The target was a thioesterase domain-containing protein.

Target sequence: MNEYIHKVKYYECDRMGITHHSNYIRIMEEARVDMLDRLGYGFEKMEAEGVVSPVMEVKCQYRKPTTFQDEIRVEIHLKAVSVFKFTYGYIGRKGDDIVFTGESTHCLTENGRPLKLRERYPKLFVTD

Starting nanobody, numbered sequentially along its chain: EVQLVESGGGLVQAGGSLRLSCVASGITSSLYYMAWYRQPPGNERDWVATILSKLIAYADSVKGRFTVSRDNAKNTLYLQMNSLEPEDTATYYCWDLRNDIWGQGTLVTVSS

A model of the two together, with the target as the first chain:
């Protein structure tokens, strides 16, 4: 299971004491980086190979508020794939509660040439 | 809805030049995630050039001869092709990576 744990930091909260909506986008990135690291596809290795993965779109739904020191467990899955474009889905939970859901859409290039995700990073297609 | 229309193709002698245009219509913020591909007769589409935000990259076979540029005010991506060779004969396509939309292509024929 591709799960990342984020503990909400004091500076991530707004004046009302709840996690500012913008920080969920950063939490999604943390989950993505963590998953890639665990698969041996870390950003340092990708960058050394000339591989870039721009983020083209992010969507987020805020289901329940979170606050300082809450632990958000973030699941990430490969949700949709075309030849050159792919979408991750995210589910964040606090205990049994879903607190956010999201999606991010990407492509991959190697020295500028668009890559096929399945051919280059096959381990992303292995589900738990 | 995004649509892409390529133009500027035609018949040119080897050593000549052409400038291809790709006009995007519909809601688009900029031409920052785009590519040019070409399909030689009887072959698969082959990569020519990519724009990813600030990065512009070219296939080795066209480096130094082809230049990509864009005019955001006109919502147009250009491919300037110089020193054309018969091997450059193909239908040229622009591709919007963000929306996964291809144009219908414009035919370039380079005679020897």
């Amino acid at each position: 299971m591709n799960e990342y744990i984020h503990k909400v930091k004091y500076y991530e909260c707004d004046r009302m004491g709840i996690t500012h909506h913008s920080n969920y986008i950063r939490i999604m990135e943390e989950a993505r980086v963590d998953m890639l690291d665990r698969l041996g596809y870390g950003f340092e290795k990708m960058e050394a190979e000339g591989v870039v993965s721009p983020v083209m779109e992010v969507k987020c739904q805020y289901r329940k508020p979170t606050t300082f020191q809450d632990e958000i467990r973030v699941e990430i899955h490969l949700k949709a794939v075309s030849v050159f474009k792919f979408t991750y889905g995210y589910i964040g939970r606090k205990g049994d509660d879903i607190v956010f859901t999201g999606e991010s859409t990407h492509c991959l290039t190697e020295n500028g040439r668009p890559l096929k995700l399945r051919e280059r990073y096959p381990k992303l297609f292995v589900t738990d | 809805e995004v649509q892409l229309v390529e133009s500027g193709g035609g018949l040119v002698q080897a050593g000549g030049s052409l400038r291809l245009s790709c006009v995007a219509s519909g809601i688009t913020s900029s031409l920052y995630y785009m590519a040019w591909y070409r399909q030689p007769p009887g072959n698969e589409r082959d990569w020519v050039a990519t724009i990813l935000s600030k990065l512009i990259a070219y296939a080795d076979s066209v480096k130094g001869r082809f230049t990509v540029s864009r005019d955001n005010a006109k919502n147009t991506l250009y491919l300037q092709m110089n020193s054309l060779e018969p091997e450059d004969t193909a239908t040229y396509y622009c591709w919007d990576l963000r929306n996964d939309i291809w144009g219908q292509g414009t035919l370039v024929t380079v005679s020897s």

All structures and binding effects described here, however plausible, were computed rather than measured.

The first candidate put phenylalanine in place of Tyr33, which lay against the target's Met56, and glutamate in place of Asp100, which grazed the target's Ser82 and Lys85. The pair was computed to be strongly favorable, and this design became the parent, the basis for further substitutions. Phe33 kept its contact, Glu100 hydrogen-bonded to Ser82 and rested against Lys85, and the binder's Leu97 gained contacts with target Met56 and Cys107. Glutamate's longer reach may have helped, though neither substitution was tested alone.

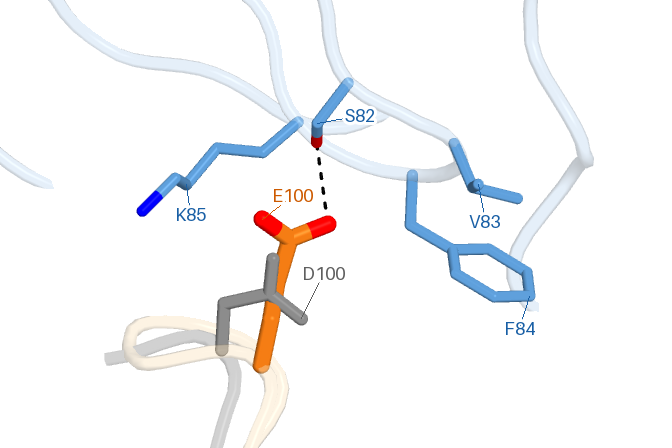
Glutamate (orange) in place of Asp100 (gray), with target residues Ser82 to Lys85 in blue. In every panel, a dashed line is a polar contact in that particular model; the text follows the consensus of the predictions, so the two can differ.

Next came phenylalanine in place of Leu52, which brushed target Pro54 and Thr109, and tyrosine in place of Glu100, the partner of target Ser82 and Lys85. This was computed to be unfavorable, and the parent stayed. Phe52 reached target Cys107, Thr109 and Pro114, while Tyr100 kept the Ser82 bond and added packing and backbone hydrogen bonds along that loop. These richer contacts did not explain the setback.

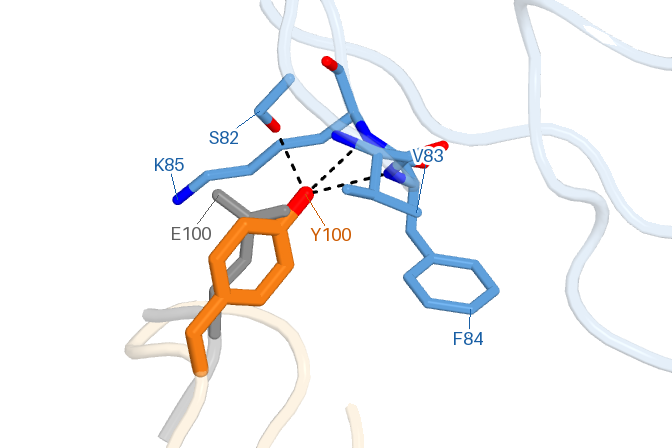
Tyrosine in place of Glu100, with target Ser82 to Lys85.

Another candidate combined lysine in place of Phe33, serine in place of Ala57 and glutamine in place of Arg98. Phe33 and Arg98 had touched target Met56, Ala57 had touched target Gly112, and Arg98's backbone had bonded to target Lys85. The set was computed to be strongly unfavorable. Those contacts survived, and Gln98 added a bond to Met56's backbone. Placing a charged lysine against nonpolar methionine may have been costly.

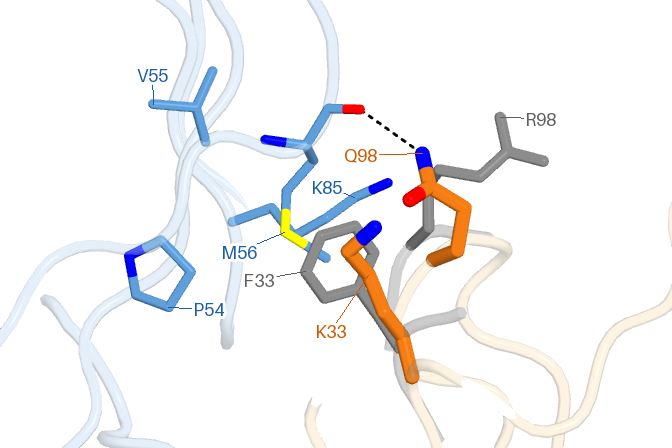
Glutamine in place of Arg98 and lysine in place of Phe33, with target Pro54, Met56 and Lys85.

The binder's Thr50 hydrogen-bonded to the backbone of target Gly112, Leu97 touched target Met56, Cys107 and Pro114, and Glu100 engaged target Ser82 and Lys85. Methionine in place of Thr50, tyrosine in place of Leu97 and aspartate in place of Glu100 were together computed to be highly unfavorable. The nanobody could not be placed reliably, leaving no contacts to interpret.

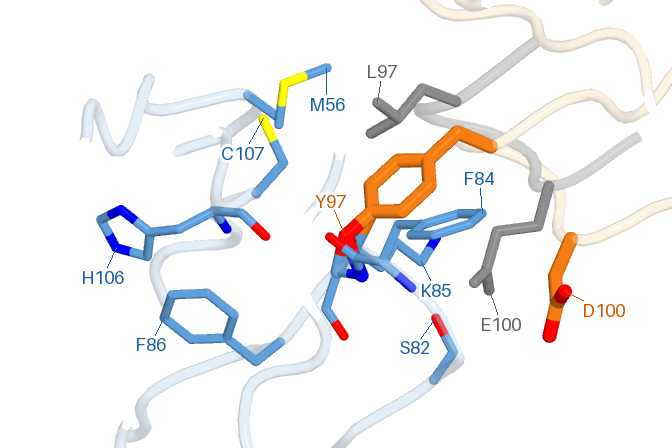
Tyrosine in place of Leu97 and aspartate in place of Glu100, with target Met56, Ser82, Lys85 and Cys107.

Tyrosine in place of Ala57, beside target Gly112, was computed to be neutral and was not kept. The ring touched both Asn111 and Gly112, while binder Leu52 gained packing with target Pro54 and binder Leu97 left target Met56. The position apparently had room to spare.

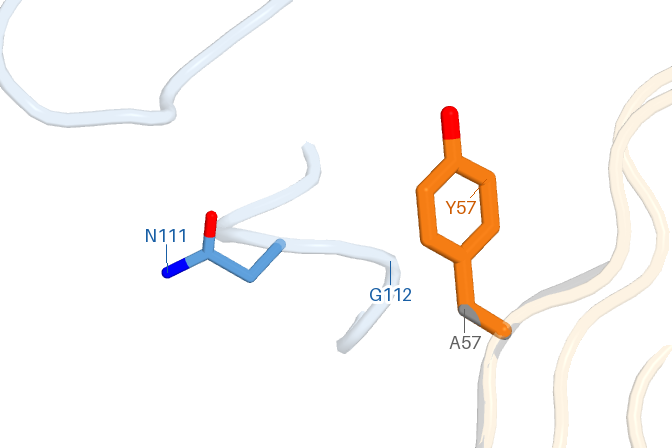
Tyrosine in place of Ala57, with target Asn111 and Gly112.

Glutamate in place of Leu97 and valine in place of Arg98 changed two neighbors of target Met56, which between them also met Cys107, Pro114 and Lys85. The result was computed to be strongly unfavorable, with no trustworthy binding arrangement. A charge facing a nonpolar patch was a plausible cause, though valine may have contributed.

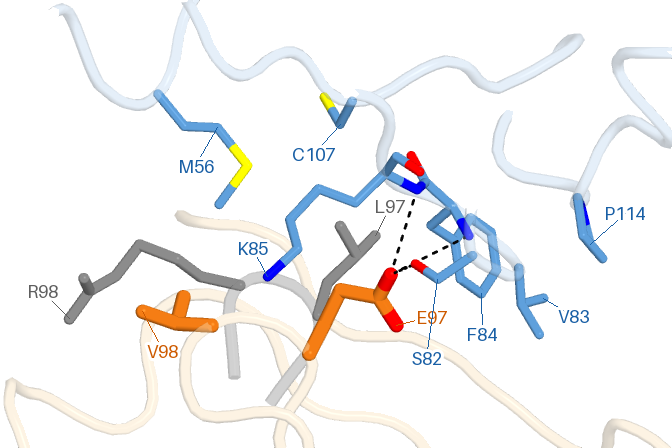
Glutamate in place of Leu97 and valine in place of Arg98, with target Met56, Lys85, Cys107 and Pro114.

On its own, lysine in place of Arg98, which contacted target Met56 and Lys85, was computed to make little difference, so arginine stayed. Lysine preserved both contacts and also reached target Glu57, suggesting that either long, positive side chain could serve.

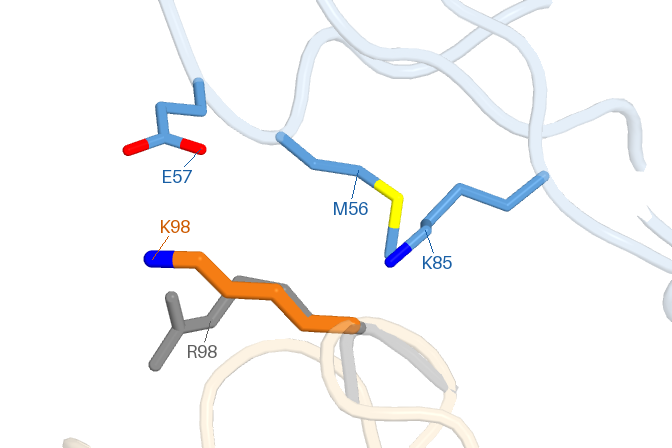
Lysine in place of Arg98, with target Met56, Glu57 and Lys85.

The next candidate carried isoleucine in place of Leu52, leucine in place of Ile56 and methionine in place of Leu97. Leu52 had skimmed target Pro54 and Thr109, Ile56 had no lasting contact, and Leu97 had met target Met56, Cys107 and Pro114. Computed to be favorable, it became the parent. Ile52 settled against Pro54, Leu56 remained unengaged, and Met97 touched Met56 and Pro114. A better nonpolar fit seemed likely, but no single substitution could be credited.

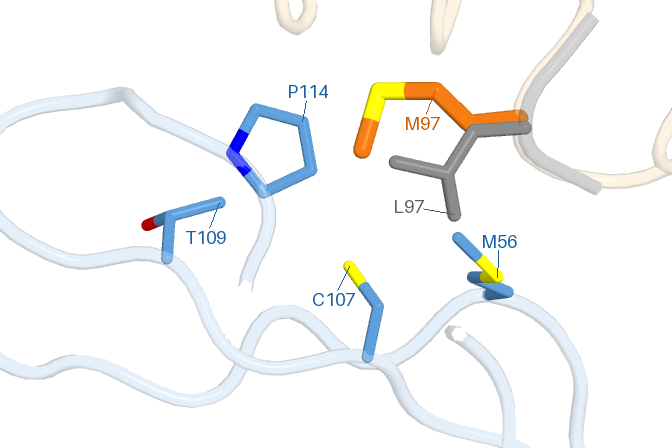
Methionine in place of Leu97, with target Met56, Cys107 and Pro114.

Glycine in place of Lys54 and threonine in place of Asn99, both at sites without stable target contacts, accompanied serine in place of Ala57, next to target Gly112. The combination was computed to be neutral and was set aside. Ser57 still met Gly112. Binder Met97 lost target Met56 and binder Glu100 lost a salt bridge to target Lys85, at no evident net cost.

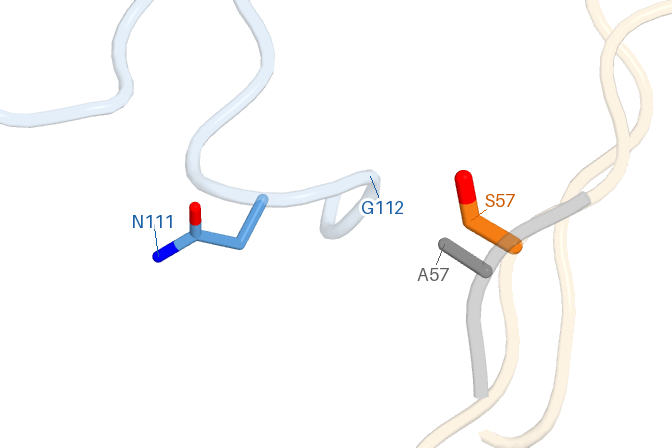
Serine in place of Ala57, with target Asn111 and Gly112.

Tyrosine in place of Met97, which lay against target Met56 and Pro114, was computed to be unfavorable. The ring kept both contacts and added target Phe84, but the binder's Trp95 lost Pro114. Two bulky aromatic side chains may have crowded each other.

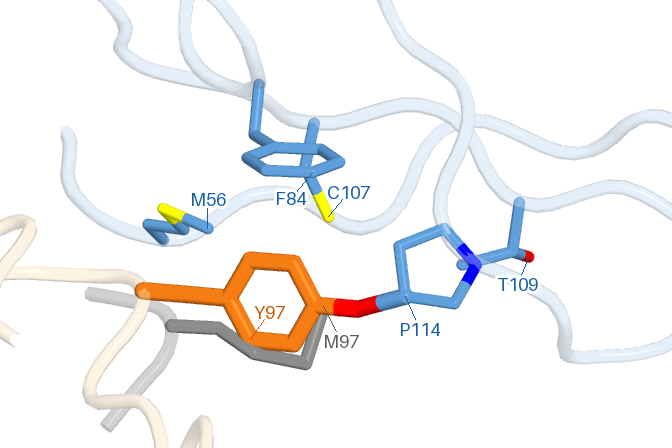
Tyrosine in place of Met97, with target Met56, Phe84 and Pro114.

Leucine then went in place of Trp95, which touched target Phe84 and Pro114. This substitution was computed to be favorable and entered the parent. Leu95 retained only Phe84, while binder Glu100 gained packing with target Val83 and hydrogen bonds to the Val83 and Phe84 backbone. The binder's Asp46 lost its salt bridge to target Arg113, and its Met97 and Glu100 lost packing with target Met56 and Lys85, respectively. The smaller side chain perhaps let the binder settle closer to the Phe84 loop.

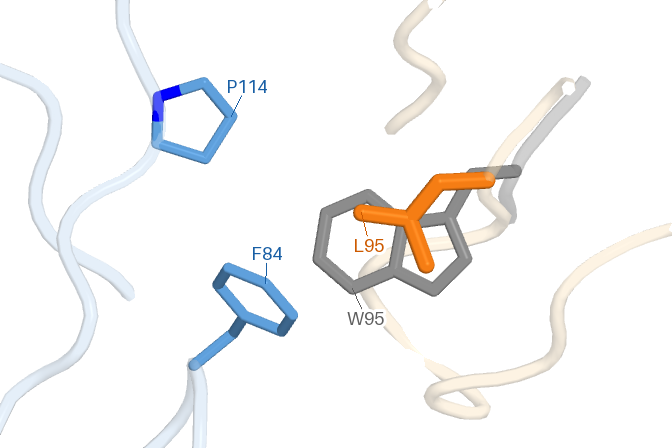
Leucine in place of Trp95, with target Phe84 and Pro114.

Histidine in place of Thr50, the hydrogen-bond partner of target Gly112's backbone, was computed to be strongly unfavorable. Histidine preserved the bond and added packing with Gly112 and Pro114, so lost contacts were not the explanation. The ring may have been too large to sit comfortably there.

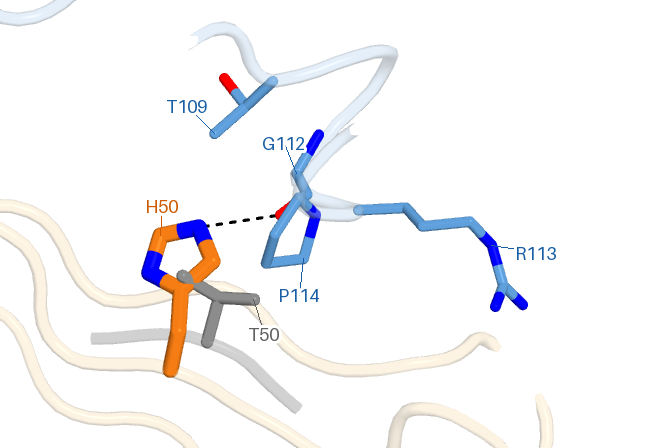
Histidine in place of Thr50, with target Gly112 and Pro114.

Histidine in place of Phe33, asparagine in place of Ala57 and isoleucine in place of Leu95 came together. On the target, the first site touched Met56 and Cys107, the second Gly112 and the third Phe84. This candidate was computed to be highly unfavorable. His33 kept only Met56, while Asn57 and Ile95 held their contacts. Binder Met97 traded Cys107 for Phe84, and binder Trp102 lost Phe84. Poorer nonpolar coverage around Cys107 was one possible cause.

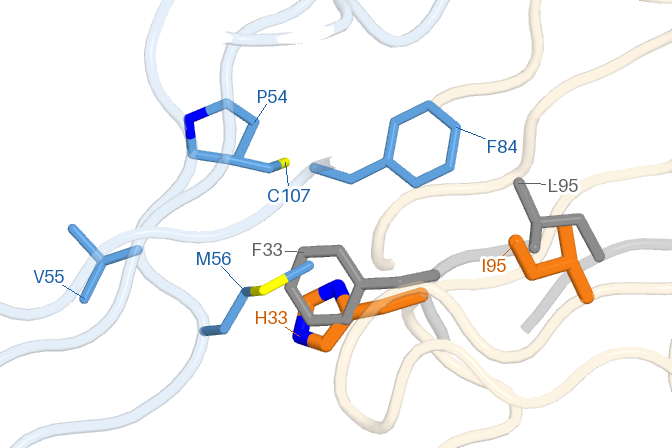
Histidine in place of Phe33 and isoleucine in place of Leu95, with target Met56, Phe84 and Cys107.

Methionine in place of Ala35, which scarcely reached target Pro114, was paired with glycine in place of Arg98, whose backbone bonded to target Lys85. The pair was computed to be unfavorable. Met35 pressed against Pro114 and Gly98 kept the bond, but binder Ala57 left target Gly112. Binder Glu100 shifted its packing from target Val83 to Lys85 and lost its bond to the Lys85 backbone. Added bulk or glycine's flexibility may have unsettled the fit.

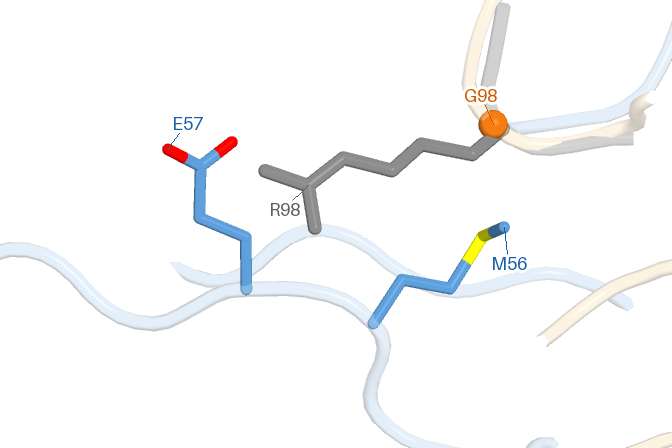
Glycine in place of Arg98, with target Met56 and Glu57.

Another candidate had isoleucine in place of Phe33, asparagine in place of Ala35 and isoleucine in place of Thr50. These residues had respectively covered target Met56 and Cys107, grazed Pro114 and bonded to Gly112. The effect was computed to be unfavorable. Ile33 touched target Pro54 and Met56, Asn35 met Pro114, and Ile50 met Gly112 without a hydrogen bond. The binder's Asp46 regained its salt bridge and Met97 reached target Phe84, but Ile52 and Ala57 lost their target contacts. Removing threonine's hydroxyl or phenylalanine's ring plausibly contributed.

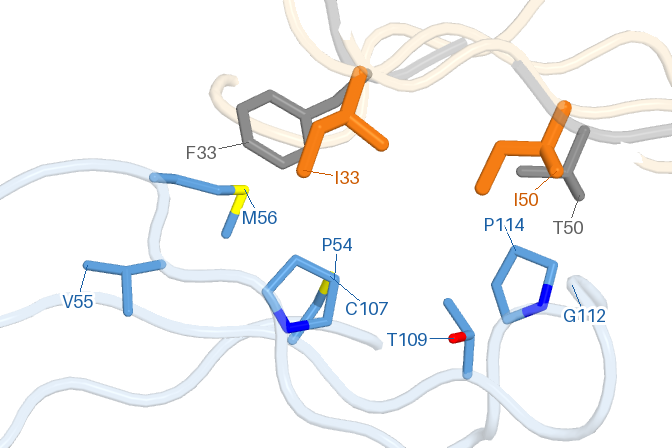
Isoleucine in place of both Phe33 and Thr50, with target Pro54, Met56, Cys107 and Gly112.

Alanine in place of Met97, which touched target Cys107 and Pro114, joined lysine in place of Arg98, the backbone partner of target Lys85. Together they were computed to be strongly unfavorable. Ala97 merely brushed target Phe84, while Lys98 kept the bond and touched target Met56. Since lysine had been neutral in an earlier parent, the missing methionine packing was the likelier cause.

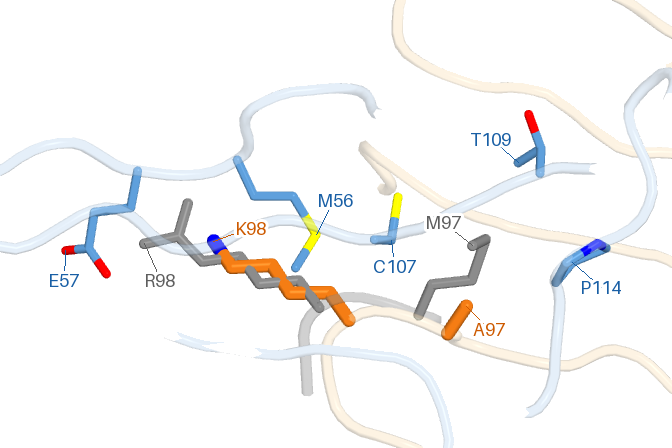
Lysine in place of Arg98 and alanine in place of Met97, with target Met56, Cys107 and Pro114.

Tested alone, serine in place of Ala57, beside target Gly112, was computed to be neutral, and the parent stood. The contact persisted, and the hydroxyl apparently added little.

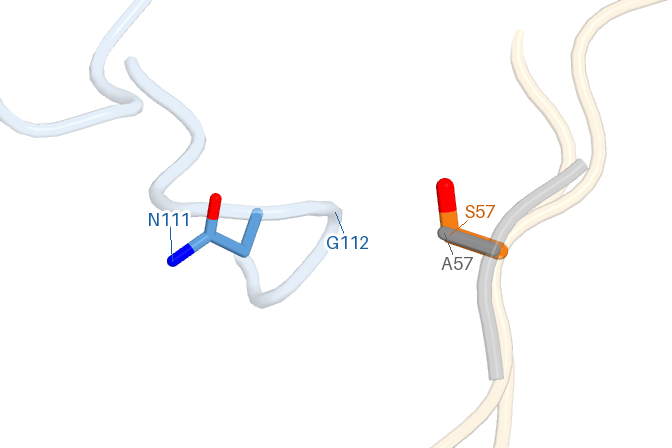
Serine in place of Ala57, with target Asn111 and Gly112.

The best design carried Phe33, Ile52, Leu56, Leu95, Met97 and Glu100. It was computed to be far more favorable than the start, with a confidently predicted interface.

Its sequence: EVQLVESGGGLVQAGGSLRLSCVASGITSSLYFMAWYRQPPGNERDWVATIISKLLAYADSVKGRFTVSRDNAKNTLYLQMNSLEPEDTATYYCLDMRNEIWGQGTLVTVSS

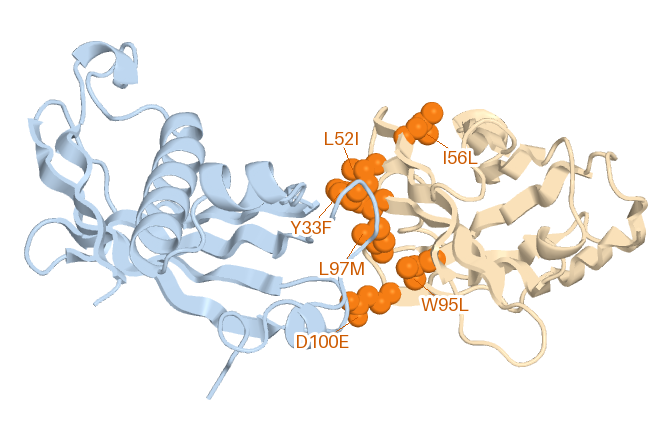
The final complex, with the target pale blue, the binder pale orange and the substituted side chains as orange spheres.

Overall, the predictions favored well-fitted nonpolar side chains over sheer bulk: binder Phe33 on target Met56 and Cys107, Ile52 on target Pro54, Leu95 and Trp102 on target Phe84, and Met97 on target Cys107 and Pro114. The binder's unchanged Tyr37 and Trp47 also covered Pro114, with Trp47 extending over target Gly112 and Arg113.

They also favored hydrogen bonds to the target's loops, from a small threonine at binder position 50 to Gly112, from glutamate at 100 to Ser82 and the backbone of Val83 to Lys85, and from the backbone at 98 to Lys85. Binder position 98 accepted arginine or lysine, and 57 accepted alanine, serine or tyrosine.

The predictions disfavored histidine at binder position 50 and tyrosine at 97, and preferred leucine to tryptophan at 95. Less certainly, because the substitutions came in groups, they argued against lysine or histidine at 33, a charged or tiny side chain at 97, and losing the hydrogen bond at 50. Extra contacts alone were a poor guide to predicted binding.